A histidine on one of the target's helices anchored the site, meeting two aromatic rings and an aspartate of the starting binder. The target was a ProQ/FINO family protein from the Rhizobium/Agrobacterium group, and the binder a 77-residue minibinder. All structures and changes in binding described here were computed, not measured.

Target sequence: MTKPWTVSRGPIVAADIDIHKAEAINALLVRPIGILPGKLGDHIRPFAIGLFEEIRALLKPDVGVTTLRRTVAAFVHSRRYYFASAQPDSFRHDIDGRQLEPVSDDDRVTAQNRFLTVEQ

Starting binder: MAESREFFELTEEDQAAFAAWFRAFDAFDAFMERDEREGGGDEERRERRAERREVLRDYHAVEDFFDEYFARRYRRR

The two are predicted to dock like this:
């Protein structure tokens, strides 16, 4: 039912809460990862398919996988993550923040629906 | 409150609350997938309105919790 957006709102800037969620993820890792926003002005970059397993490989030895899963879930369920993913020119990114393939049409529509739903 | 390097070194009560809160994401995902599959016009959506309200309330409660939690855990002391 949702008509896909055709006009890009450009790169989506992370809000303070998104940066805090990203900092919480990085705090669990042996090193920060480039895909996450870390400072004022940084963008929300959609994750590549399967990125969680790459992030998991960087998990500190004393941190459980469940802790990582919950922290990542908080970031990827945010409305700005959905908004960024829904842009007609959105791309997936690798762990270093490098652009990969476009977000698929189906995934863009899914993200758009979720964004519109949580905006209420 | 002790300064924390991460919020996941939590009490048992905090951990139980997080588990319950993350079920709200699962419910949200399930509702959205079902809503897209079943579709329909305004009447069908009206029938799901109560469930939608509940799912969204829970989703927003999780977001509010994270706002409060991060404000306490990452504040300099």
């Amino acid at each position: 039912m949702t008509k896909p957006w055709t006009v890009s709102r450009g790169p989506i800037v992370a809000a303070d809460i998104d940066i805090h969620k990203a900092e919480a993820i990085n705090a669990l890792l042996v090193r920060p990862i480039g895909i996450l926003p870390g400072k004022l002005g940084d963008h929300i970059r959609p994750f590549a398919i399967g990125l969680f397993e790459e992030i998991r490989a960087l998990l500190k030895p004393d941190v459980g996988v469940t802790t990582l899963r919950r922290t990542v879930a908080a970031f990827v369920h945010s409305r700005r993550y959905y908004f960024a993913s829904a842009q007609p020119d959105s791309f997936r990114h690798d762990i270093d923040g490098r652009q990969l393939e476009p977000v698929s049409d189906d995934d863009r529509v899914t993200a758009q629906n979720r964004f519109l739903t949580v905006e209420q | 409150m002790a300064e924390s390097r991460e919020f996941f070194e939590l009490t048992e009560e905090d951990q139980a609350a997080f588990a319950a809160w993350f079920r709200a994401f699962d419910a949200f995902d399930a509702f959205m997938e079902r809503d897209e599959r079943e579709g329909g016009g305004d009447e069908e959506r009206r029938e799901r309105r109560a469930e939608r309200r509940e799912v969204l309330r829970d989703y927003h409660a999780v977001e509010d919790f994270f706002d409060e939690y991060f404000a306490r855990r990452y504040r300099r002391r």

That histidine, His77, met Phe25 and Asp29 from the binder's first helix and Tyr59 from its second. Each mutant was made from the running best, initially the starting binder.

The mutant bearing R52D and H60F was predicted to stick far worse than the running best. In the second helix, Arg52 had hydrogen-bonded to target Gln120, and His60 to the backbone of target Val118. The mutant could not be placed reliably. Losing both donors may have mattered, but the two effects were not separated.

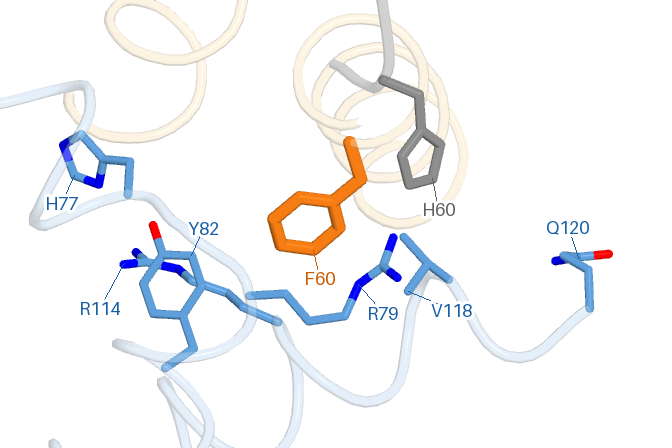
H60F near target His77, Val118 and Gln120, with the old side chain gray, the new one orange and target residues blue. Here and below, any dashes link polar atoms that lie close in one sampled model; the text goes by what most predictions agree on, which may be fewer bonds.

With R5A and D67N, the complex was expected to form less readily. Binder loop position 5 grazed target Ala27 before and after, adding a glancing contact with target Lys60. Binder Asn67 lay against target Ile17, as the aspartate had. Two charges disappeared, but the contacts explained little.

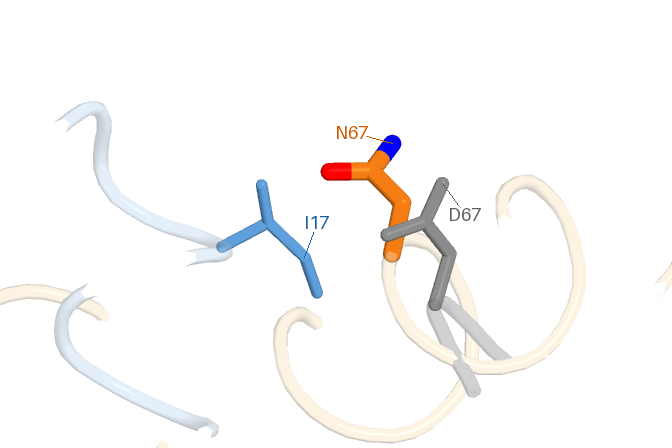
D67N beside target Ile17.

After F18N and Y74F, predicted affinity fell sharply. Binder Phe18 had only brushed target Arg70, and binder Tyr74 target Glu23 and Ala24, yet no dependable pose emerged. Such light contacts did not account for so large a loss.

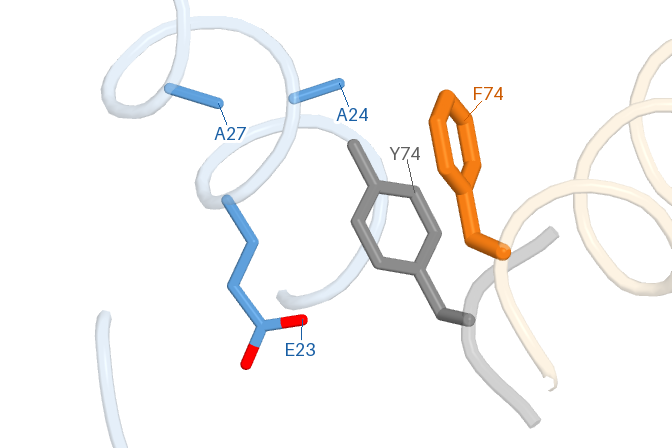
Y74F laid onto the earlier pose, near target Glu23, Ala24 and Ala27.

With R52H alone, the binder likely ranked below the running best. Its placement became uncertain. Histidine is shorter than arginine and mostly neutral, so it may have been unable to keep the hydrogen bond to target Gln120.

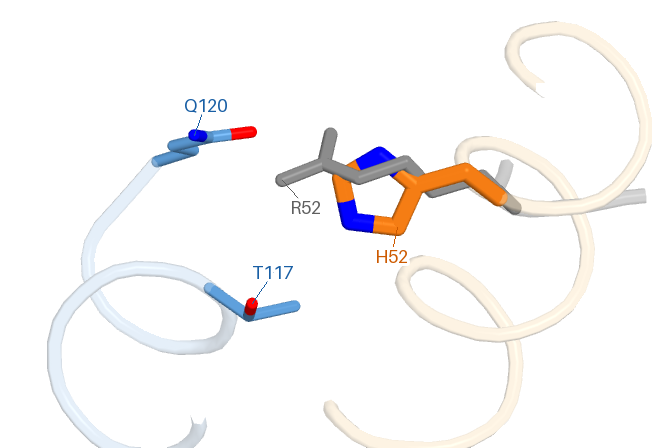
R52H near target Thr117 and Gln120.

The binder bearing F22I was modelled as sticking less well. The first-helix ring had rested on target Arg70 and Ala73, whereas isoleucine kept only Arg70. The pose shifted, and among other changes binder Glu36 gained a salt bridge to target Arg114 while binder Phe28 lost touch with it.

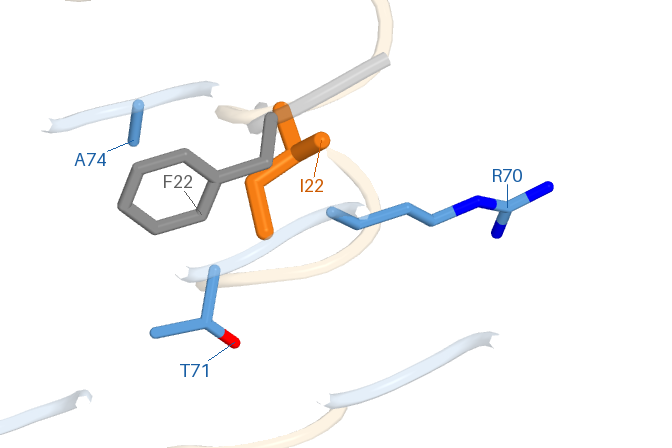
F22I near target Arg70, Thr71 and Ala74, with the old binder laid onto the new pose.

Given R52Y and F70E, the complex was predicted to form far less readily. Binder Arg52 had bonded to target Gln120, and binder Phe70 had nestled among target Ile17, His20, Lys21 and Ala24. No reliable pose remained. Burying a carboxylate there could have been costly, as could losing the arginine.

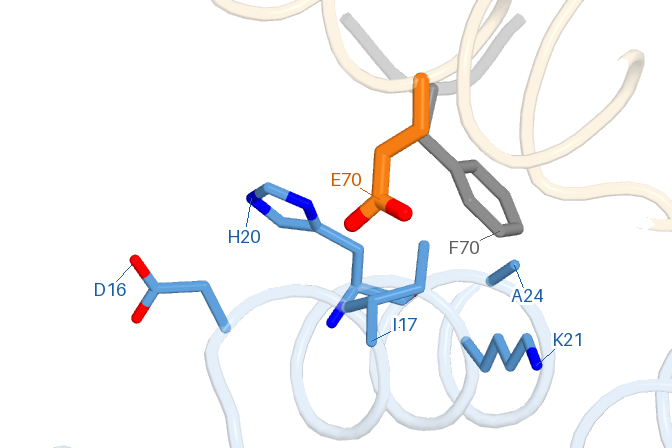
F70E laid onto the earlier pose, among target Ile17, His20, Lys21 and Ala24.

Following F22V and R45F, computed affinity decreased. Like isoleucine, binder Val22 reached target Arg70 but not Ala73, suggesting that branched aliphatic side chains could not span both. Binder position 45 made no lasting contact in either form, though its edit could still have contributed.

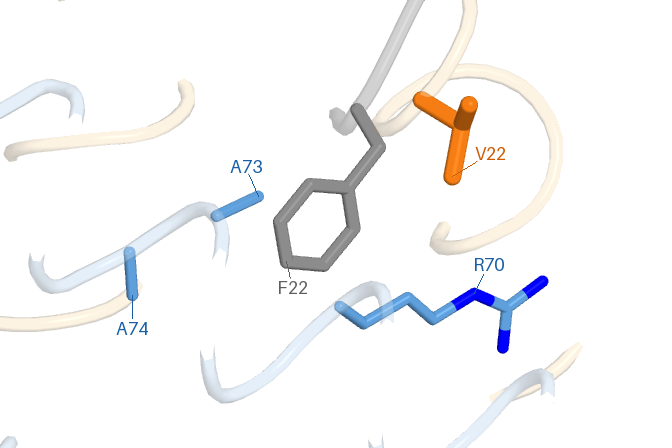
F22V beside target Arg70, Ala73 and Ala74.

With F25A and Y59L, the mutant likely ranked far below the running best as a binder. Its Phe25 had covered target Ala73 and His77, while its Tyr59 had bonded to the His77 backbone and leaned on target Val118. The mutant had no trustworthy placement, perhaps because both rings around the histidine went at once.

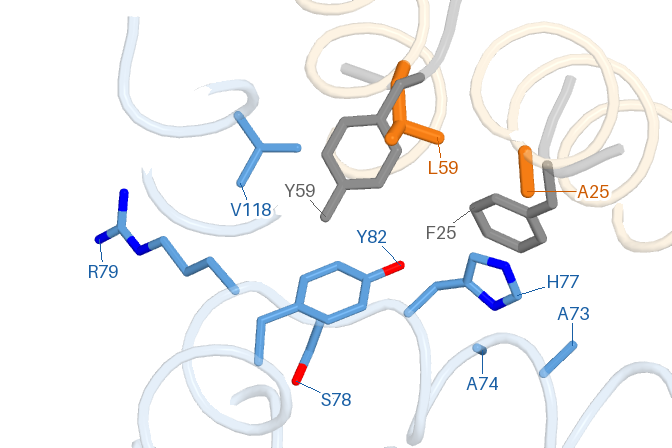
F25A and Y59L laid onto the earlier pose, near target Ala73, His77 and Val118.

The binder carrying F8M and M32L was predicted to hold the target less well. Its loop residue Phe8 had skimmed target Leu28, and its Met32 had lain across target Asn113, Arg114 and Thr117. The new pose was too uncertain to show which edit mattered.

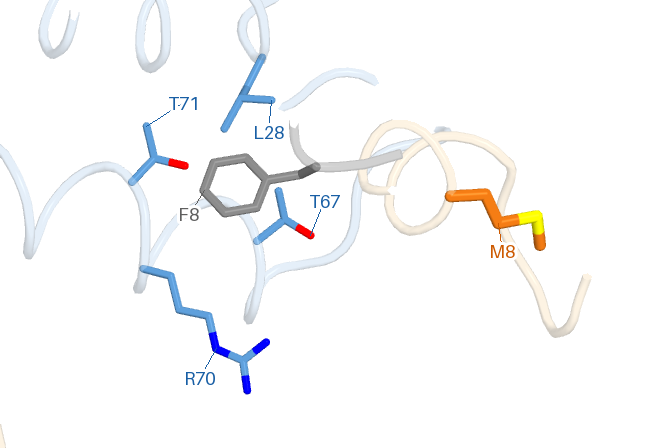
F8M laid onto the earlier pose, near target Leu28, Thr67, Arg70 and Thr71.

With F7Y and R52Q, the complex was expected to form less readily. Binder Tyr7 lost the contact that phenylalanine had made with target Ala24, and binder Gln52 merely grazed target Thr117 and Gln120 in a shifted pose. The missing Gln120 hydrogen bond offered one explanation, consistent with the other replacements of Arg52.

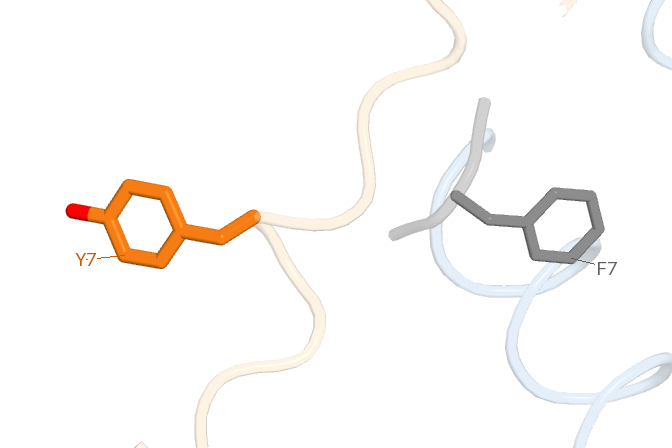
F7Y, with the old binder laid onto the new pose and no target residue close enough to draw.

After F8Q alone, predicted affinity dropped. The binder loop's faint contact with target Leu28 disappeared. That small change hardly explained the result, although a polar side chain might have altered how the loop settled.

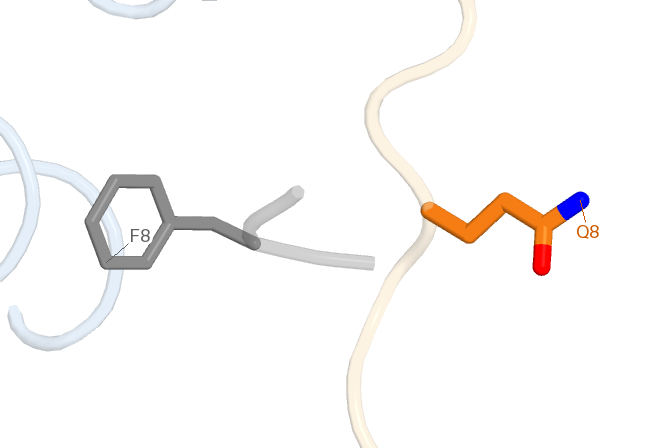
F8Q, with the old binder laid onto the new pose and no target residue nearby.

With F7P, the binder likely ranked above the running best, and the edit was carried forward. Proline gave up the contact with target Ala24. Elsewhere, binder Phe18 met target Thr71 and binder Glu36 formed a salt bridge with target Arg114, while binder Met32 left target Asn113. Proline restricts the backbone, so the benefit may have come through the shape of the loop.

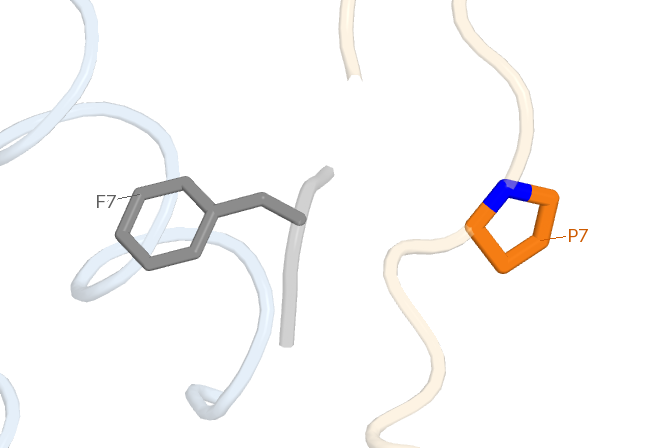
F7P, with the old binder laid onto the new pose and no target residue in range.

The mutant bearing F25L and E63D was predicted to stick less well than the new running best. Binder Phe25 now touched target Ala73, Ala74 and His77, and leucine missed Ala74. Binder Asp63 preserved the salt bridge to target Lys21. Reduced coverage was a plausible cause, though binder Tyr74 also left target His20 and neither edit was isolated.

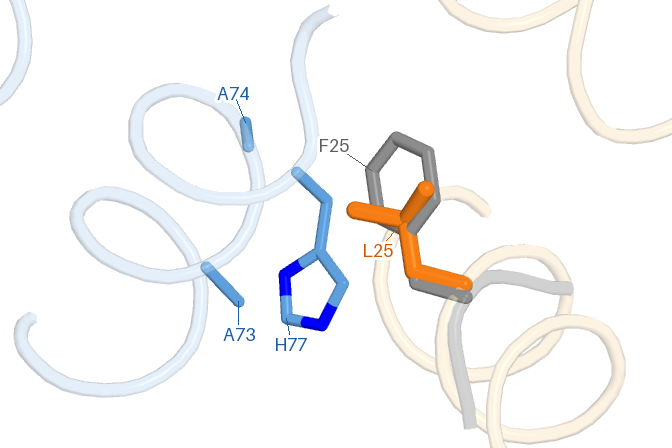
F25L against target Ala73, Ala74 and His77.

Given D29H and D67Y, the modelled complex formed far less readily. Binder Asp29 had made a hydrogen bond to target His77 and a salt bridge with target Arg114, whereas histidine only rested against Arg114. Binder Tyr67 kept target Ile17 and added Asp16. The lost polar pairings probably hurt, but either edit could have contributed.

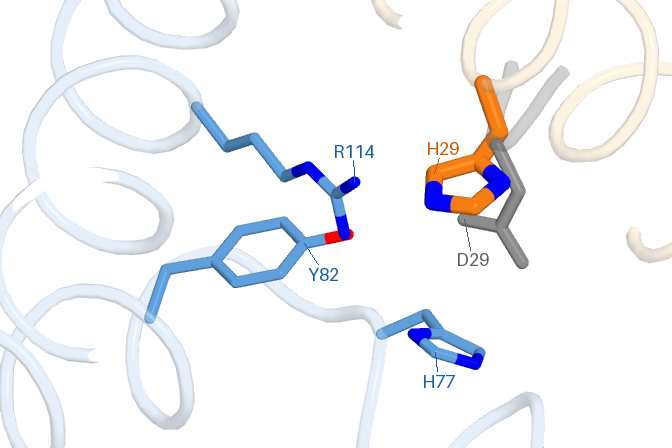
D29H among target His77, Tyr82 and Arg114.

Following F70L and A71V, predicted affinity rose greatly, and both edits joined F7P in the running best. Binder Phe70 had by then rested only on target His20, while leucine lay against target Ile17 and Lys21. Binder position 71 moved its light touch from His20 to Ile17. Binder Asp67 gained a salt bridge to Lys21, although binder Tyr59 lost target His77 and Val118, and binder Phe28 lost target Arg114. The pair may have seated the second helix better near Ile17, but neither edit could take sole credit.

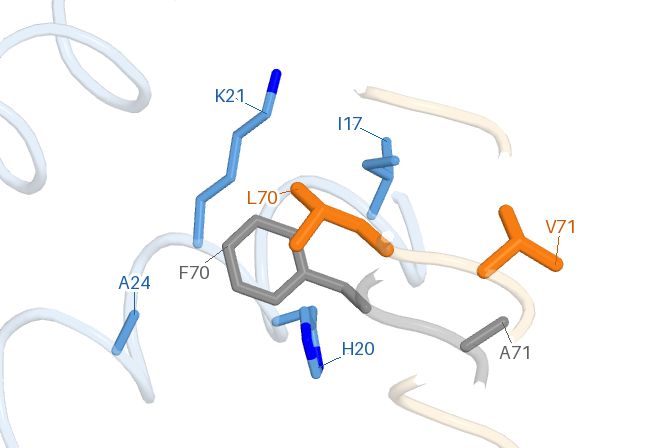
F70L and A71V near target Ile17, His20, Lys21 and Ala24.

With F8L, the binder likely ranked far below this running best. Its Phe8 now sat on target Glu23 and Ala24, whereas leucine only brushed target Ala27. Binder Trp21, Glu36 and Phe66 lost contacts, while binder Phe28 and Leu56 gained some. Together with the methionine and glutamine mutants, this suggested that the loop needed the ring, and that hydrophobicity alone was insufficient.

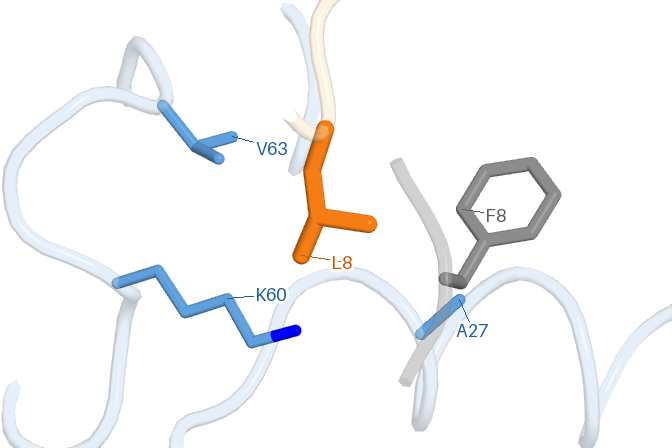
F8L near target Ala27, Lys60 and Val63, with the old binder laid onto the new pose.

The binder bearing Y74F was predicted to stick about as well as the running best, and the edit was not kept. The ring stayed on target His20 and added target Glu23, which binder Phe8 relinquished. The hydroxyl seemed dispensable. This cast suspicion on F18N in the earlier pair, although that mutant had a different background.

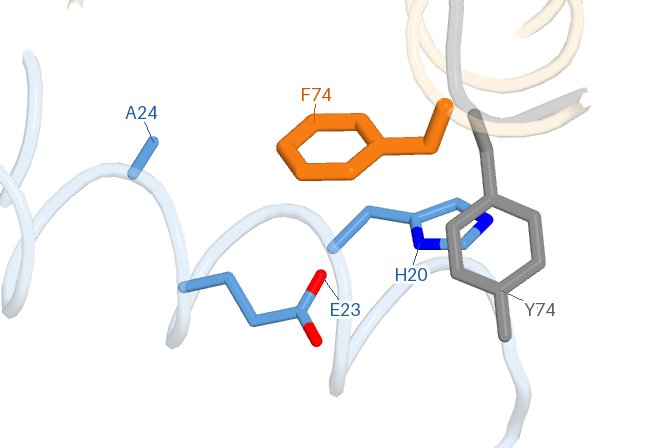
Y74F beside target His20, Glu23 and Ala24.

The overall best design carried F7P, F70L and A71V, and was predicted to bind far better than the start, with a confidently modelled interface.

Final binder: MAESREPFELTEEDQAAFAAWFRAFDAFDAFMERDEREGGGDEERRERRAERREVLRDYHAVEDFFDEYLVRRYRRR

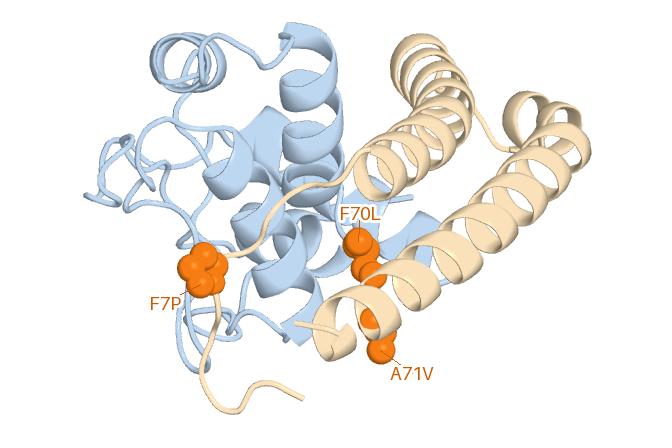
The final complex, with the target pale blue, the binder pale orange and the side chains changed by F7P, F70L and A71V as orange spheres.

The predictions favored a binder that covered target Arg70, Ala73, Ala74 and His77 with aromatic rings, notably at binder positions 22 and 25, supported by Phe18 and Trp21. They also favored phenylalanine at binder position 8, against target Glu23 and Ala24, with proline just before it. Near target Ile17 and Lys21, the preferred combination was binder Leu70 with Val71.

Charged side chains bordered this hydrophobic surface. Binder Asp29 and Glu36 paired with target Arg114, binder Asp67 with target Lys21, and the long binder Arg52 ended up hydrogen-bonded to target Thr117. The predictions argued against replacing the binder's rings at 8 and 22 or shortening its Arg52. On the weaker evidence of paired edits, they also discouraged shrinking its Phe25, removing its acids at 29 and 67, and putting polar side chains at 18 or 70.